# Mutating a nanobody against a divalent cation transporter

The target was a divalent cation transporter, possibly just one domain of it.

Target sequence: MPTVYITAPSDVADEIARTLVEERLAACVNRVDCESTYRWDGAIHEDEEEILLAKTTEECYSALVEHVEALHPYDVPCIERFDETGVLDAFAAWREESVEPSDS

Starting nanobody, numbered sequentially: QVQLVESGGGLVQAGGSLRLSCAASGSISSKNDMGWYRQAPGKQRELVATIKHNGIIFYADSVKGRFTISRDNAKNTVYLQMNSLKPEDTAVYYCRHINVYFPRIDIYWGQGTQVTVSS

A model of the two together, with the target as the first chain:
């Protein structure tokens, strides 16, 4: 069962999180303030942003990533998948009930 | 600074159509995203559609197949063609423009245009 790790500017993090839940692609999204250190254009930068932890299912994963790519302002957003080795059974059931796989 | 001017709102019967326009002026970055949002009375603002500078489009499920977003990069203008309008589409529609200067963004909002769909 995937948790998807996303970083985004604070100004759009709420919108991304809300859209994923409203469109039933994630059961919930945790938002965490963070400070990031990274190299860009030959220099070291330090910025504030948000981490989004999106609780989803295998069936919703691809659609979730497509939505994040479309909503995220950066061309190459940080989107990482963590495969959970264990999930409390009741939480896993709630997650499955809370999402809807992409309709074809 | 970026200034946004929306137009095209109004009153329309259910099943009708409207076309919204939003012209951006000022300091427009080469990488920028434009979009439409709406807020009905007593509700939170919601995303309707976005279009990135590279042509990637997002539609909210509630408007898929009925609304079409497009942009004219030469005019820095985004459009929303709204077809098959329903009373639940009644809201103030806001244009949003994002200038992207990795690793930062600047966000600008229009003042909004009223869309009223009568049954």

Nothing here was measured: all structures and binding effects were predicted by computation.

## I28V and Y59E

Neither Ile28 in the nanobody's CDR1 nor Tyr59 in CDR2 touched the target steadily. Predicted affinity increased, making this mutant the incumbent. Val28 stayed clear, Glu59 grazed target Glu23, and nanobody His53 lost its hydrogen bond to target Asp75. These contacts did not explain the gain.

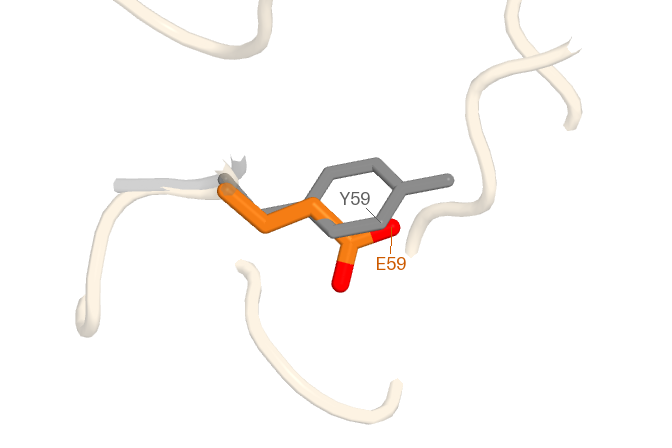
Y59E, with the old side chain gray and the new orange; target residues, blue elsewhere, are too distant to be drawn. These views use one predicted model apiece and draw its polar contacts as dashes; the text counts only contacts that most of the models share.

## I107L

Ile107 in CDR3 rested against target Asp11. With leucine, predicted affinity was essentially unchanged, and the incumbent stayed. Leu107 kept that contact, suggesting that either aliphatic shape fitted.

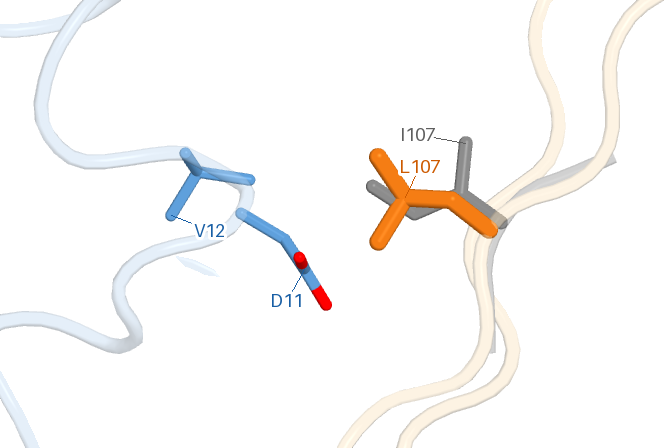
I107L beside target Asp11 and Val12.

## H53Y and R104Y

His53 in CDR2 now lacked a steady partner, while Arg104 in CDR3 brushed target Tyr74. The pair increased predicted affinity and was carried forward. Tyr53 hydrogen-bonded to target Asp75, whereas Tyr104 still only brushed Tyr74. Tyrosine's longer reach toward the carboxylate may have helped, though neither mutation was tested alone.

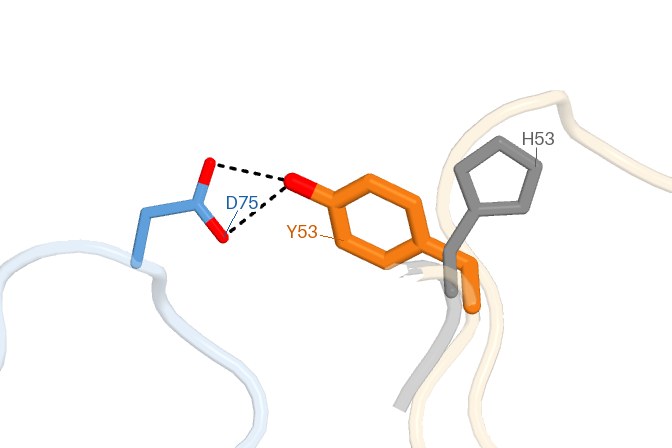
H53Y beside target Asp75.

## I107Y

Tyrosine replaced Ile107, the CDR3 residue lying against target Asp11. Predicted affinity decreased sharply, and the mutation was dropped. Tyr107 met target Val12 instead. Nanobody Val100 and Pro103 lost their hold on target Tyr74, and Ile105 left target Pro9. The bulky ring probably displaced the loop where leucine had not.

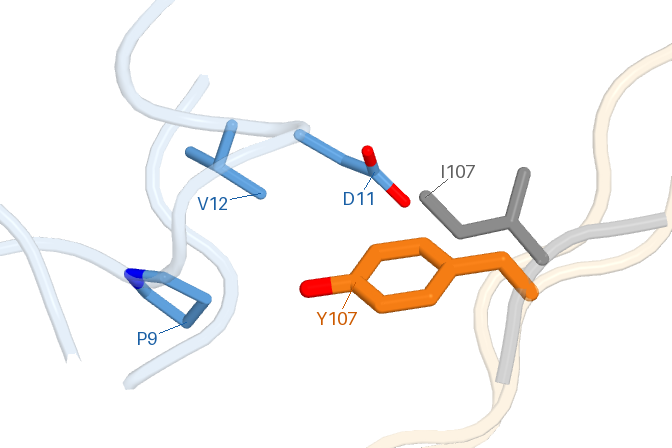
I107Y with target Pro9, Asp11 and Val12.

## I56R and F58R

In CDR2, Ile56 touched target Ala70, and Phe58 covered target Thr19, Glu23, His67 and Leu71. A large decrease in predicted affinity left the incumbent in place. The mutant could not be positioned reliably, so its contacts were unknown. Long, charged side chains plausibly suited this partly nonpolar helical surface poorly.

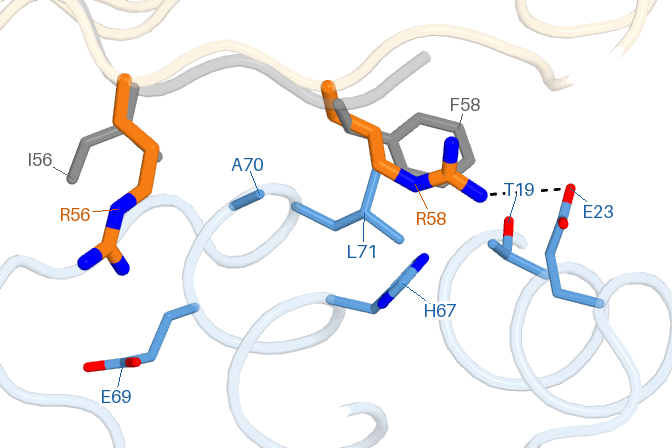
I56R and F58R with target Thr19, Glu23, His67, Ala70 and Leu71.

## Y104R and I105S

Within CDR3, Tyr104 skimmed target Tyr74, and Ile105 lay against target Pro9 and Pro73. This mutant was discarded after predicted affinity decreased steeply. Arg104 formed a salt bridge with target Asp47, and Ser105 hydrogen-bonded to the Pro73 backbone. However, the Pro9 contact vanished, and nanobody Val100 left target Pro73 and Tyr74. The new polar bonds apparently could not replace the lost nonpolar packing.

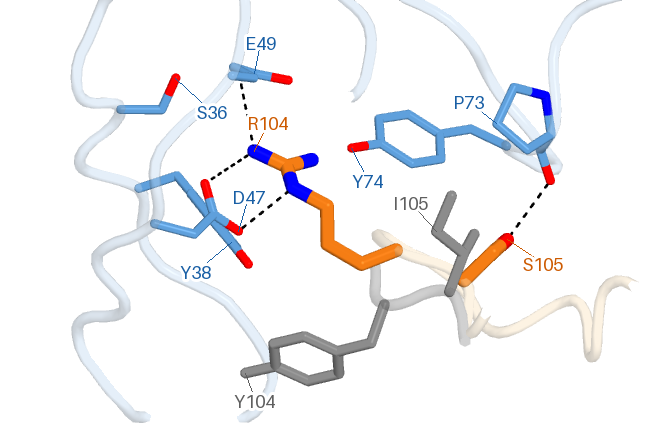
Y104R and I105S, with the old binder laid onto the new pose, near target Asp47, Pro73 and Tyr74.

## F102Y

Phe102 in CDR3 nestled among target Tyr38, Trp40 and Tyr74. Adding a hydroxyl left predicted affinity about level, so phenylalanine stayed. Tyr102 reached the same aromatic residues, suggesting that the ring was what mattered.

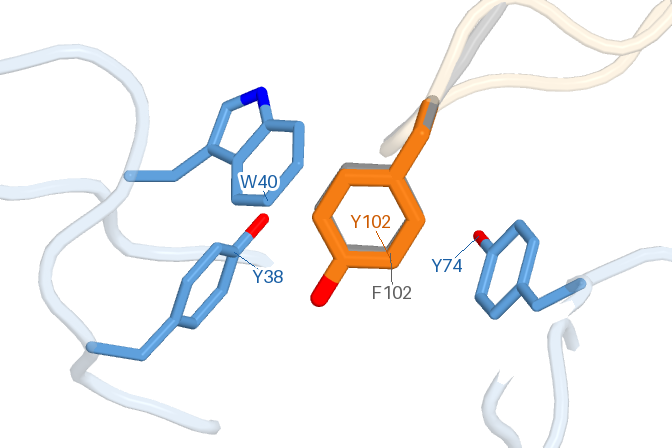
F102Y among target Tyr38, Trp40 and Tyr74.

## R96E and F102D

Arg96 in CDR3 formed a salt bridge with target Glu15, while Phe102 occupied the aromatic cluster. Predicted affinity decreased greatly, and neither mutation was kept. Glu96 found no steady partner, Asp102 retained only target Tyr74, and framework Tyr37 lost its hydrogen bond to Glu15. Charge repulsion and lost ring packing could both have contributed.

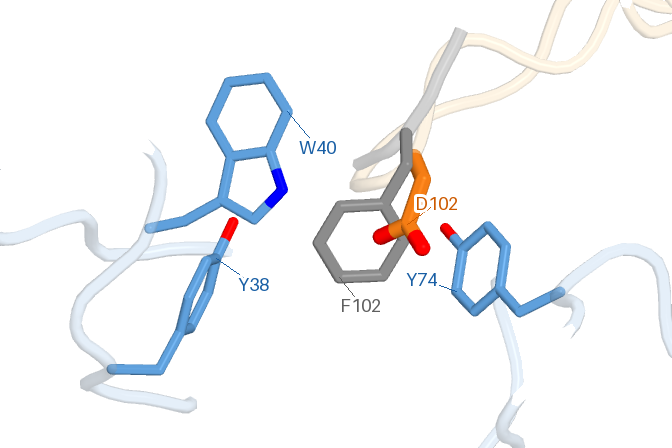
F102D with target Tyr38, Trp40 and Tyr74.

## F102T

Here Phe102 alone, the partner of target Tyr38, Trp40 and Tyr74, became threonine. The result was a decrease in predicted affinity, so the incumbent remained. Thr102 touched Trp40 and Tyr74 and made a backbone hydrogen bond to Trp40, but missed Tyr38. Although neighboring CDR3 residues gained contacts, a small side chain seemingly could not substitute for a ring.

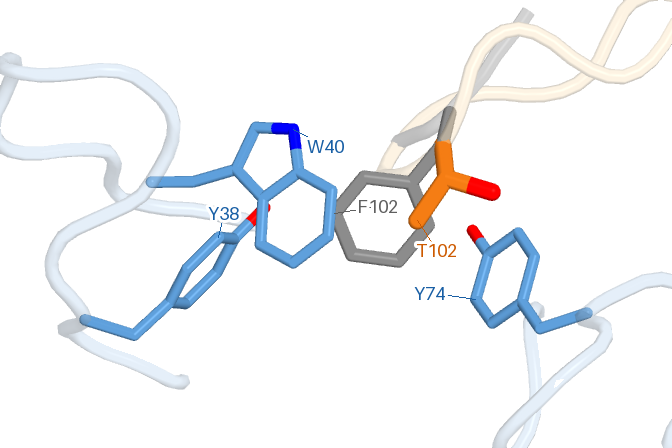
F102T with target Tyr38, Trp40 and Tyr74.

## D33S

Asp33 in CDR1 made glancing contact with target His72 and Pro73. Serine increased predicted affinity, giving a new incumbent. Ser33 had no steady partner itself, but nanobody Lys52 gained hydrogen bonds to the backbone of target Glu69 and Tyr74. Removing a nearby negative charge may have freed the lysine to engage those carbonyls.

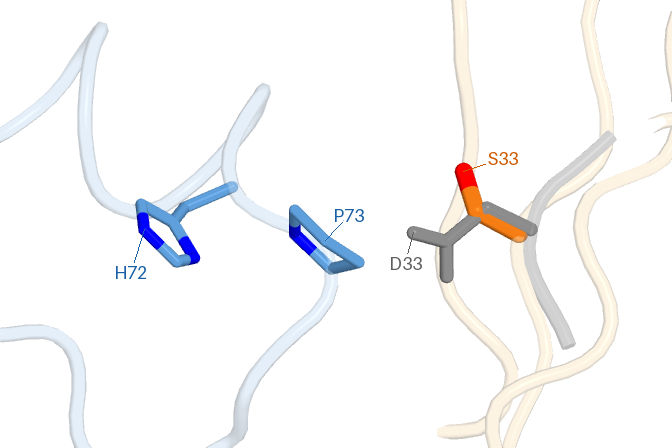
D33S near target His72 and Pro73.

## Y53W and P103L

Tyr53 in CDR2 touched and hydrogen-bonded to target Asp75. Pro103 in CDR3 leaned on target Tyr38, with its backbone bonded to target Tyr74. Predicted affinity decreased, and the pair was set aside. Trp53 still touched Asp75 but without the hydrogen bond. Leu103 kept proline's contacts and added target His45, yet nanobody Phe102 left Tyr74 and Lys31 no longer lay against Asp75. Losing either the hydroxyl or proline's rigidity might have been responsible.

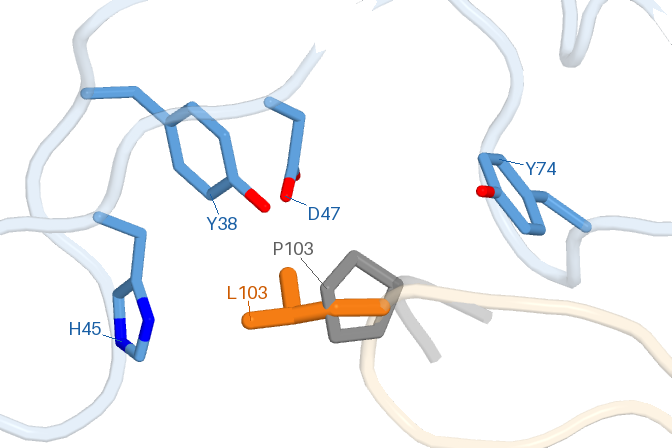
P103L with target Tyr38, His45 and Tyr74.

## I56D and F58Y

These CDR2 mutations replaced Ile56, on target Ala70, and Phe58, on target Thr19, Glu23, His67 and Leu71. The incumbent held, as predicted affinity decreased. Both positions kept their partners, and Tyr58 added a hydrogen bond to Glu23. Placing aspartate against nonpolar Ala70, near acidic Glu69, may have been costly, but the two effects were not separated.

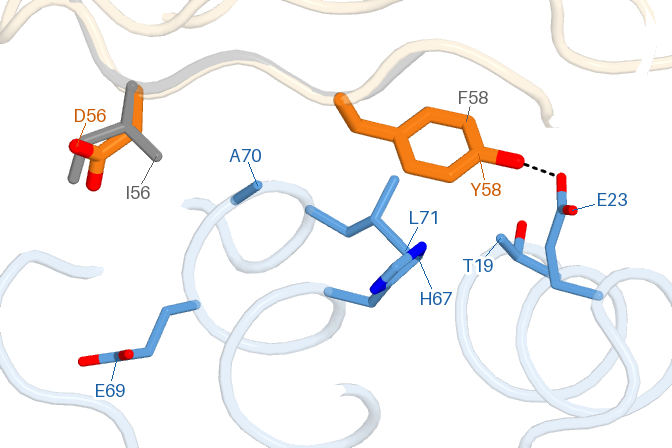
I56D and F58Y with target Glu23, Glu69, Ala70 and Leu71.

## R96Y and P103F

In CDR3, Arg96 paired with target Glu15, and Pro103 met target Tyr38 and Tyr74. Predicted affinity suffered a large decrease, so both mutations were abandoned. Tyr96 had no steady contact, although framework Arg45 picked up salt bridges to target Asp14 and Glu15. Phe103 additionally reached target Trp40 and His45, while nanobody Phe102 lost Tyr38 and Tyr74. The new ring may have crowded its neighbor, compounding the loss of Arg96.

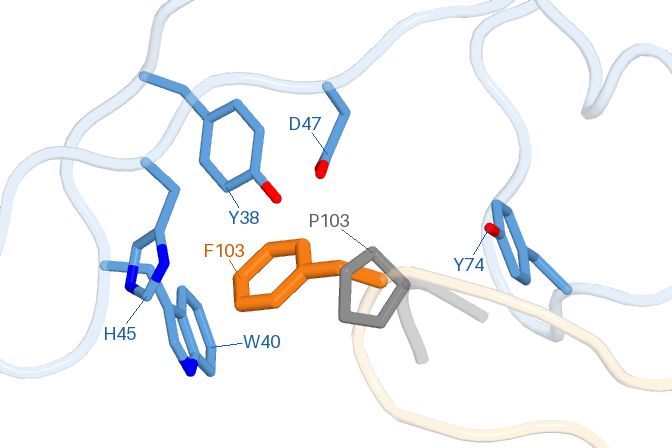
P103F with target Tyr38, Trp40, His45 and Tyr74.

## I56L and F102Y

Ile56 in CDR2 sat on target Ala70, and Phe102 in CDR3 on the aromatic cluster. Predicted affinity hardly moved, and the incumbent was retained. Leu56 touched target Glu69 as well as Ala70, while Tyr102 preserved the ring contacts. Both swaps conserved the local chemistry, which probably explained the tolerance.

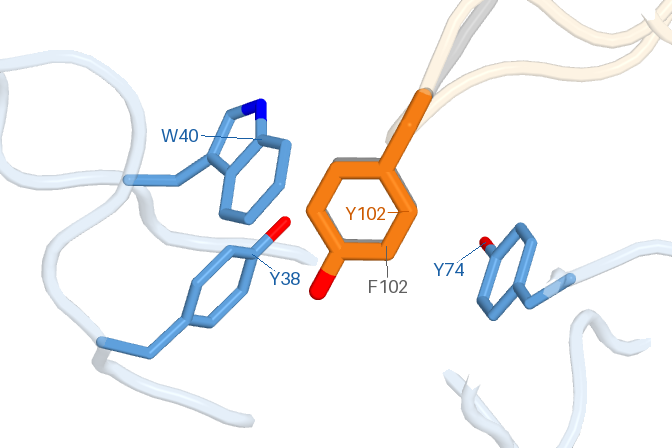
F102Y against target Tyr38, Trp40 and Tyr74.

## F58Q and F102L

Phe58 in CDR2 lay across the target's helices, and Phe102 in CDR3 met target Tyr38, Trp40 and Tyr74. Replacing both decreased predicted affinity severely, and the mutant was rejected. No trustworthy binding arrangement emerged. Removing both rings probably weakened separate anchors at once, though their individual shares were unknown.

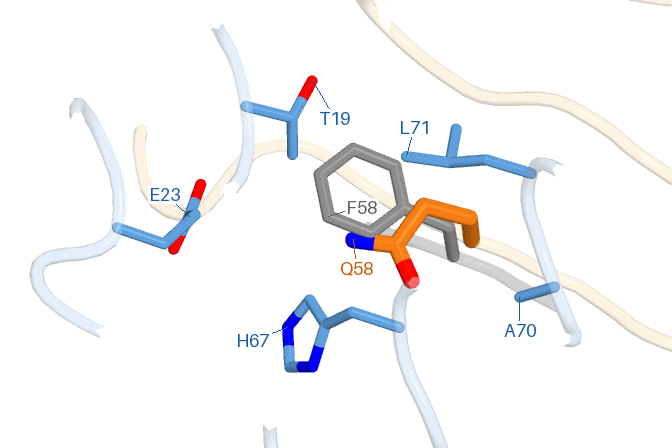
F58Q with target Thr19, Glu23, His67 and Leu71.

## E59G

Glu59 in CDR2 lightly touched target Glu23. Glycine made no appreciable difference to predicted affinity and was not adopted. The faint contact persisted, suggesting that the glutamate side chain contributed little.

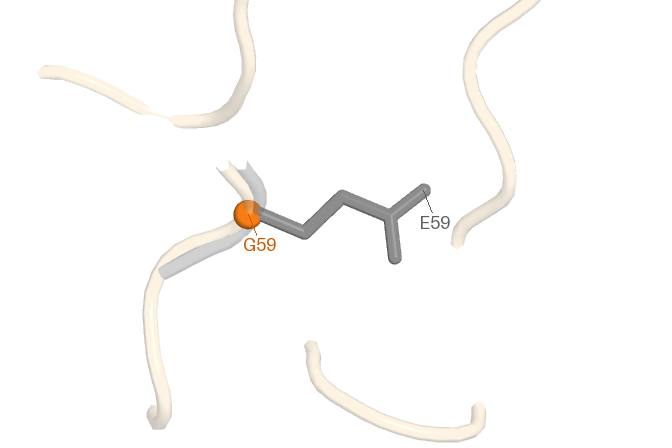
E59G, with no target residue near enough to be drawn.

## The resulting nanobody

The best design combined I28V, D33S, H53Y, Y59E and R104Y. Its predicted affinity was far above the starting nanobody's, and its interface was modelled with confidence.

Final sequence: QVQLVESGGGLVQAGGSLRLSCAASGSVSSKNSMGWYRQAPGKQRELVATIKYNGIIFEADSVKGRFTISRDNAKNTVYLQMNSLKPEDTAVYYCRHINVYFPYIDIYWGQGTQVTVSS

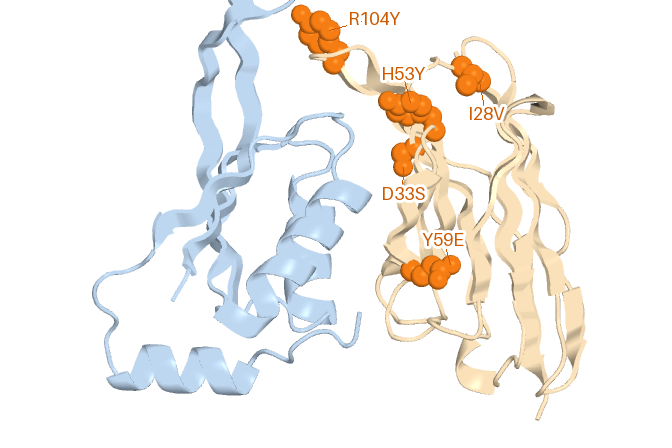
The whole final complex, with the target pale blue, the nanobody pale orange and side chains that differ from the start as orange spheres.

## What this target wants from a binder

The predictions favored an aromatic ring at nanobody position 102, either phenylalanine or tyrosine, against target Tyr38, Trp40 and Tyr74. They also favored keeping Phe58 on the target's helices, with an aliphatic residue at 56 over target Ala70. In CDR3, the preferred arrangement had Val100, Pro103 and Ile105 along the target's loops, with isoleucine or leucine at 107.

Polar contacts completed the modelled interface. Nanobody Arg96 and Tyr37 engaged target Glu15, while Lys31 and Tyr53 engaged target Asp75. Nanobody Lys52 bonded to the target backbone more extensively with serine than with aspartate at 33.

The predictions disfavored tyrosine at 107 and threonine at 102. Mutants that put charge at 56, 58 or 102, enlarged Pro103, or removed Arg96 or Ile105 also had lower predicted affinity, although that evidence came from paired mutations. Throughout, new contacts did not make up for disturbing the existing packing.